Engineer: The target is a bacterial family 2 O-methyltransferase. Its site is mostly helical, with nonpolar side chains among charged ones.

Target sequence: MAPSNPDNTARDYLVVDRFMGTMIHAEALATAFEIGVVDCLISRGPASSGVLAERLSATPDGMALLLDILIESGVVAEKDGACALADSFLKALCFRDLMEARLFMARMAAQDLLGGFADLVTDRARFMDRARFHRLFAYDRCFGTDAADRRATARWMRITTVLTRYEAAVCMAHHDFSPYRRLLDVGGNSGEFALRLCRRHTRLRATVFDLPLVCETGMAHVGGEPEADRIAFVKGNALADAFPAGHDLVVFKSMLHDWPDDEARQLIQKAARALSPGGRLLIFERARYVSGKQRLSHAVLPFLIFFHSYRAPAVYADFMKAAGFSDIQVDSIDLEMPFMLVTGRL

Starting minibinder, 89 residues: MEVKFEVENVTIEIKDELLKVTPKDPKNLIDSVFLGFMKLKVKGEIEGVRVFPIGKNQFEIELRIKGKELTFRVIKIEKNKVTLEKLNS

What are the comparisons based on?

Analyst: Every structure and shift in binding is computed by a model, with nothing measured. Each variant is compared with the baseline, the best design so far.

Engineer: Take R50P/L87F in the binder. Arg50 forms a salt bridge with target Asp97 and lies near target Arg165, while Leu87 has no stable contact.

Analyst: Predicted binding is greatly reduced, and no reliable pose emerges. Proline removes the charge and may distort its strand, though the loop change could also contribute.

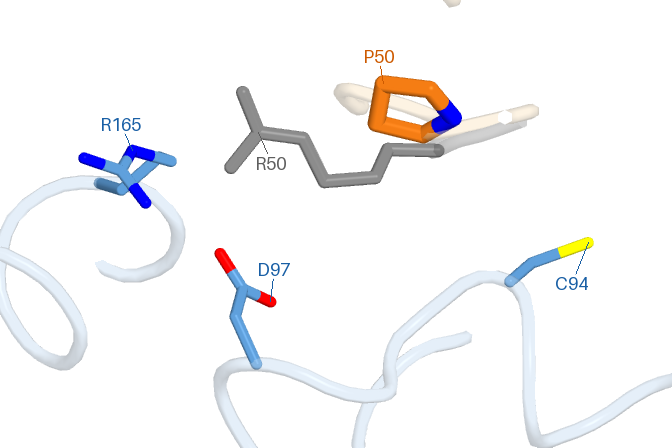
R50P, with the old side chain gray, the new one orange, and target Cys94, Asp97 and Arg165 blue. Only one of the repeated predictions is pictured each time, with dashes for its possible hydrogen bonds; the text goes by what most predictions agree on, which may be fewer bonds.

Engineer: What about V10A/V51A? Val10 makes no lasting contact. Val51 rests on target Cys94 and Phe95, with a backbone hydrogen bond to that cysteine.

Analyst: This ranks better and becomes the baseline. Binder Ala10 stays out of contact, while Ala51 keeps the hydrogen bond and target Phe95. A smaller side chain may seat the strand more easily, but neither change is isolated.

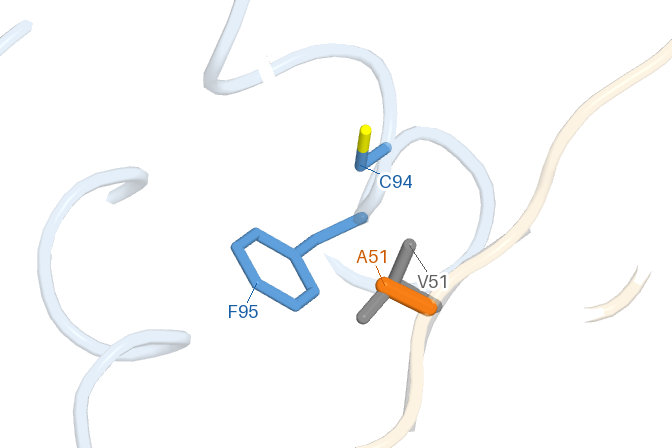
V51A beside target Cys94 and Phe95.

Engineer: On that strand, Pro53 touches target Ala10 and Phe95, and the Gly55 backbone hydrogen-bonds to target Thr9 and Ala10. How does P53W/G55M fare?

Analyst: It is far less likely to bind, by the model, which cannot place it with confidence. Two bulky side chains probably crowd the approach to the target's loop.

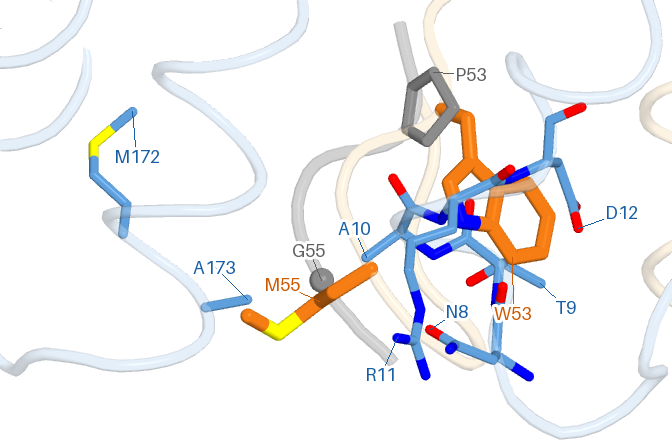
P53W/G55M laid onto the earlier pose, near target Thr9, Ala10, Arg11 and Asp12.

Engineer: And I54Q/R73D? Ile54 lies against target Ala169 and Arg200, and binder Arg73 brings a like charge close to that arginine.

Analyst: The calculation strongly disfavors it. Gln54 keeps only target Arg200, while binder Asp73 and Glu60 gain salt bridges to target Arg200 and Arg196, respectively. Losing isoleucine's nonpolar packing and strand preference may outweigh those pairs.

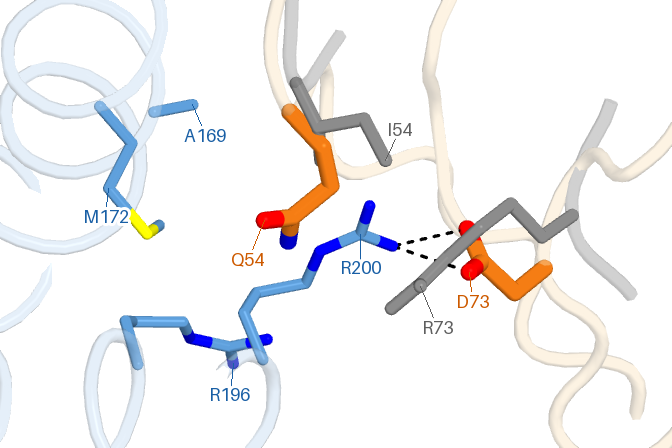
I54Q/R73D near target Ala169, Arg196 and Arg200.

Engineer: In the binder's helix, Asp31 forms a salt bridge with target Lys91. Loop residue Lys56 grazes target Asp7 and Thr9. What does D31K/K56R do?

Analyst: It is predicted to bind much more weakly, with no dependable pose. Position 56 keeps its charge, so repulsion between binder Lys31 and target Lys91 seems the likelier cause.

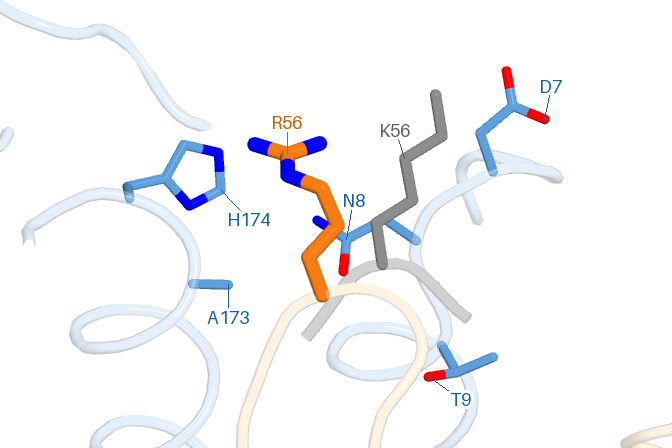
K56R near target Asp7, Asn8 and Thr9.

Engineer: F34Y/G36A falls within that helix. Phe34 sits on target Cys94 and Phe95, and Gly36 has no steady partner.

Analyst: Predicted binding is improved, and both changes carry forward. Tyr34 keeps the same partners, Ala36 gains none, and binder Met38 now reaches target Lys91. Tyrosine preserves the aromatic ring and alanine may steady the helix, so either could be responsible.

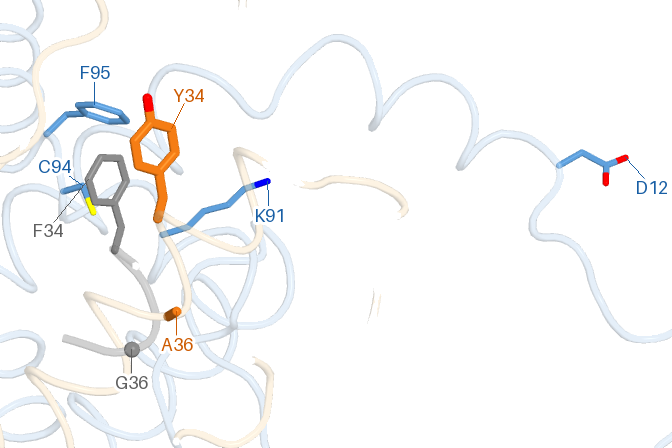
F34Y/G36A with target Asp12, Lys91, Cys94 and Phe95.

Engineer: How about K41F/F52I? Lys41 only brushes target Ile42, while Phe52 leans on target Arg165 and Tyr166.

Analyst: This variant is predicted to bind more tightly and becomes the baseline. Phe41 packs against target Ile42, and Ile52 retains both partners. Binder Tyr34 gains a hydrogen bond to target Asp12, although binder Ile54 loosens from target Ala169 and Ala173. The added nonpolar contact and a strand-friendly isoleucine may both help.

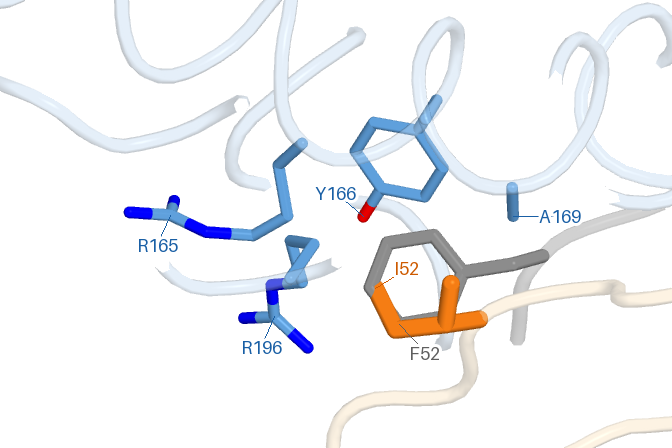
F52I among target Arg165, Tyr166, Ala169 and Arg196.

Engineer: Ile54 now just skims target Ala10, Ala169, Ala173 and Arg200, and binder Glu60 forms a salt bridge with that arginine. What happens with I54F/E60R?

Analyst: It ranks far worse. Phe54 meets target Arg200, Arg60 hardly reaches target Arg199, and binder Pro53 loses target Asp12 and Tyr13. Reversing a charge beside arginines is probably costly, and the larger ring may displace the strand.

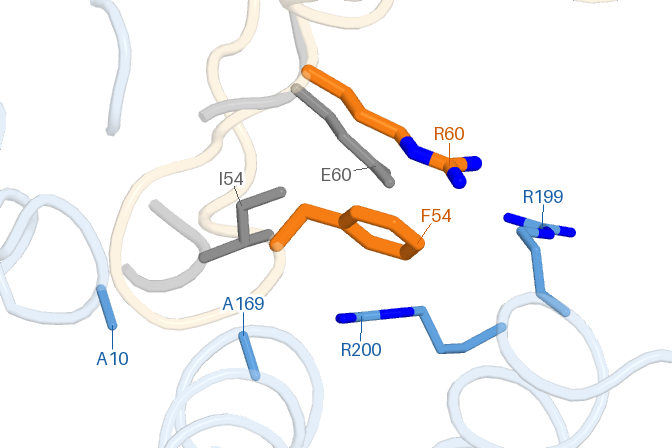
I54F/E60R near target Ala169, Arg199 and Arg200.

Engineer: Consider Y34F/S89L. Tyr34 touches target Asp12, Cys94 and Phe95, and the binder's terminal Ser89 grazes target Pro226.

Analyst: Predicted binding is reduced. Phe34 keeps target Cys94 and Phe95 but loses the hydrogen bond to Asp12, while Leu89 finds target Arg199. That suggests the hydroxyl is useful, though the leucine's effect cannot be separated.

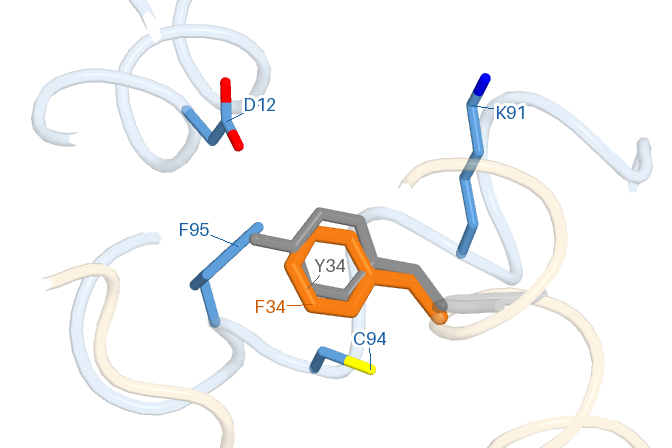
Y34F beside target Asp12, Cys94 and Phe95.

Engineer: What of A51G/P53K? Ala51 has its backbone bond and packing at target Cys94 and also touches Phe95. Binder Pro53 nestles among target Ala10, Asp12, Tyr13, Phe95 and Tyr166.

Analyst: The pair is heavily disfavored by the calculation, and its placement is uncertain. Glycine may loosen the strand, while a long, charged lysine probably fits poorly in that partly aromatic pocket.

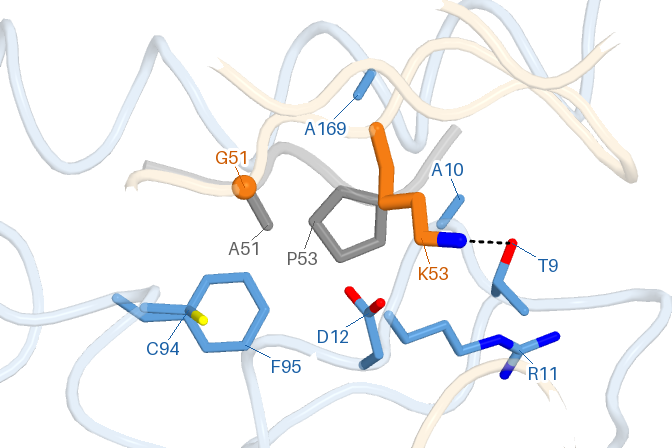
A51G/P53K near target Ala10, Asp12, Cys94 and Phe95.

Engineer: Lys39 forms a salt bridge with target Asp87, as binder Glu62 does with target Arg196. Where does K39Q/E62R rank?

Analyst: Far worse, with no trustworthy pose. One change neutralizes a paired charge and the other reverses one, so poorer charge matching is a plausible cause.

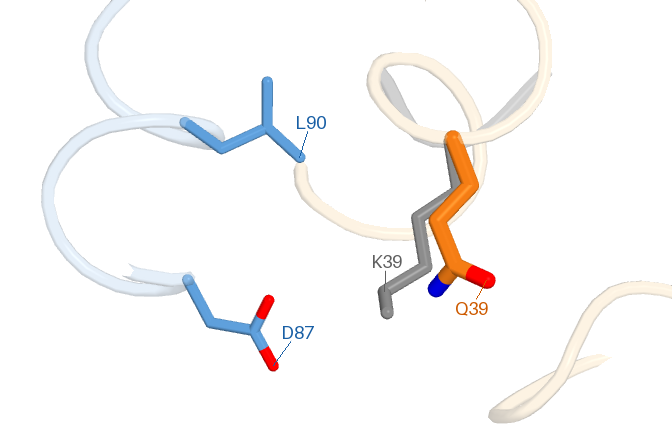
K39Q laid onto the earlier pose, near target Asp87 and Leu90.

Engineer: And Y34E/E60K? Tyr34 spans target Asp12, Cys94 and Phe95, while Glu60 pairs with target Arg200.

Analyst: Binding is much less likely, by the model, and no clear arrangement appears. The aromatic ring is gone, and both new side chains would be expected to face like charges.

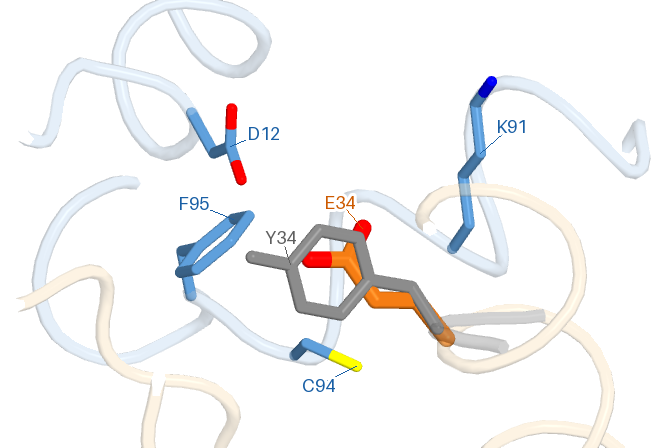
Y34E laid onto the earlier pose, beside target Asp12, Cys94 and Phe95.

Engineer: D31L/I52Q changes the aspartate paired with target Lys91 and the isoleucine resting on target Arg165 and Tyr166.

Analyst: Predicted binding is sharply reduced, and the binder shifts. Leu31 touches target Leu90 and Lys91 without a salt bridge, Gln52 merely brushes target Ala169, and binder Tyr34 loses target Asp12 and Phe95. The original charge pair and nonpolar contact may together hold the binder in register.

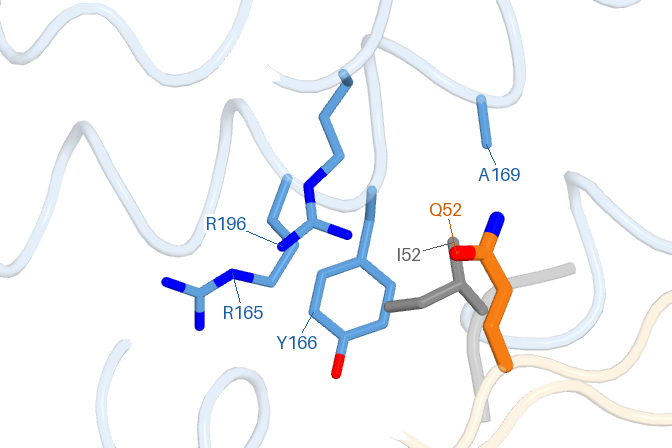
I52Q near target Arg165, Tyr166 and Ala169.

Engineer: How does V42E/E85R compare? Val42 touches target Leu90, and Glu85 has no consistent contact.

Analyst: Predicted binding is essentially unchanged, so the baseline stays. Binder Glu42 lies against target Ile42 and Leu90, and Arg85 remains free. Glutamate's methylene groups may stand in for valine.

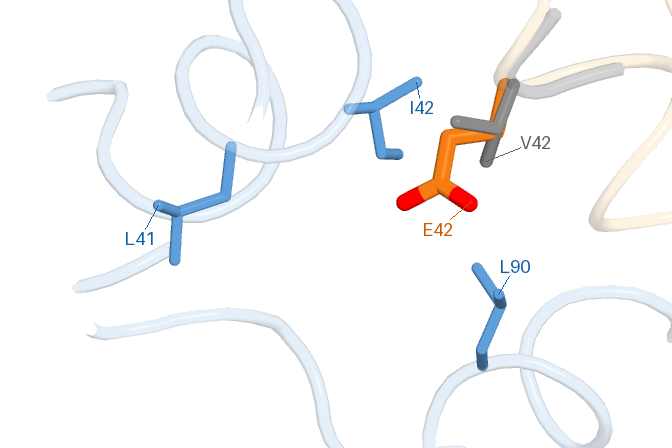
V42E beside target Leu41, Ile42 and Leu90.

Engineer: What about D31S/E60K, at the residues paired with target Lys91 and Arg200?

Analyst: It is predicted to bind far more weakly and lacks a convincing pose. Serine cannot form the first salt bridge, and lysine probably turns the second into a repulsion.

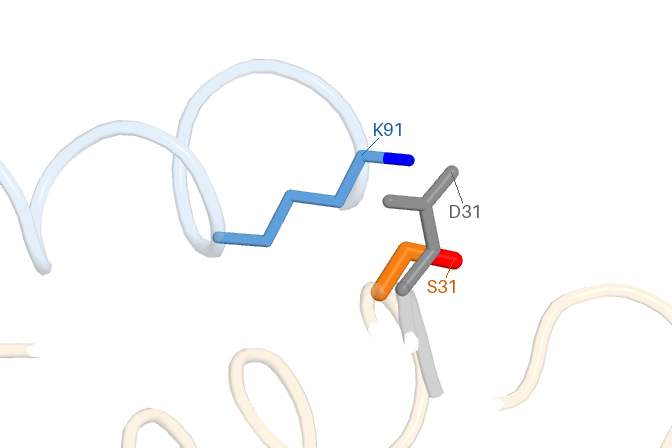
D31S laid onto the earlier pose, beside target Lys91.

Engineer: And K39R/S89D? Lys39 pairs with target Asp87, and Ser89 lightly touches target Pro226.

Analyst: It ranks about the same and is not carried forward. Arg39 keeps the salt bridge, and Asp89 has no stable partner. Either positive side chain appears to serve at position 39.

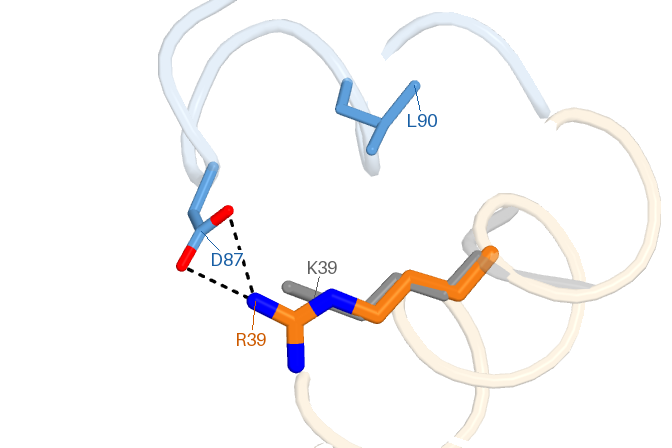
K39R near target Asp87 and Leu90.

Engineer: Which design is best overall?

Analyst: The one carrying V10A/F34Y/G36A/K41F/V51A/F52I. It ranks far better than the start, and its interface is predicted with confidence.

Final sequence: MEVKFEVENATIEIKDELLKVTPKDPKNLIDSVYLAFMKLFVKGEIEGVRAIPIGKNQFEIELRIKGKELTFRVIKIEKNKVTLEKLNS

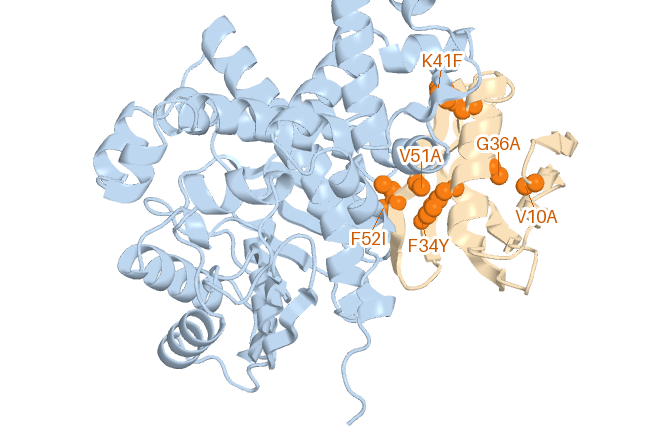
The final complex, with the target pale blue, the binder pale orange, and side chains that differ from the start as orange spheres.

Engineer: So what does this target want from a binder?

Analyst: The predictions favor a helix and a strand meeting over target Cys94 and Phe95, although paired changes leave individual contributions uncertain. On the helix, they favor tyrosine at 34, reaching target Asp12. Nonpolar binder residues 35, 38 and 42 cover target Leu90, and binder Phe41 meets target Ile42. On the strand, they favor a small alanine at 51, a nonpolar isoleucine at 52 and a compact proline at 53.

Around that core, the favored design matches charges: acids at binder 31, 60 and 62 face target Lys91, Arg200 and Arg196, and bases at binder 39 and 50 face target Asp87 and Asp97. The calculation disfavors variants that break those pairs, put bulky residues at 53 and 55, or replace the isoleucine at 52 or 54 with glutamine, even when new contacts form elsewhere.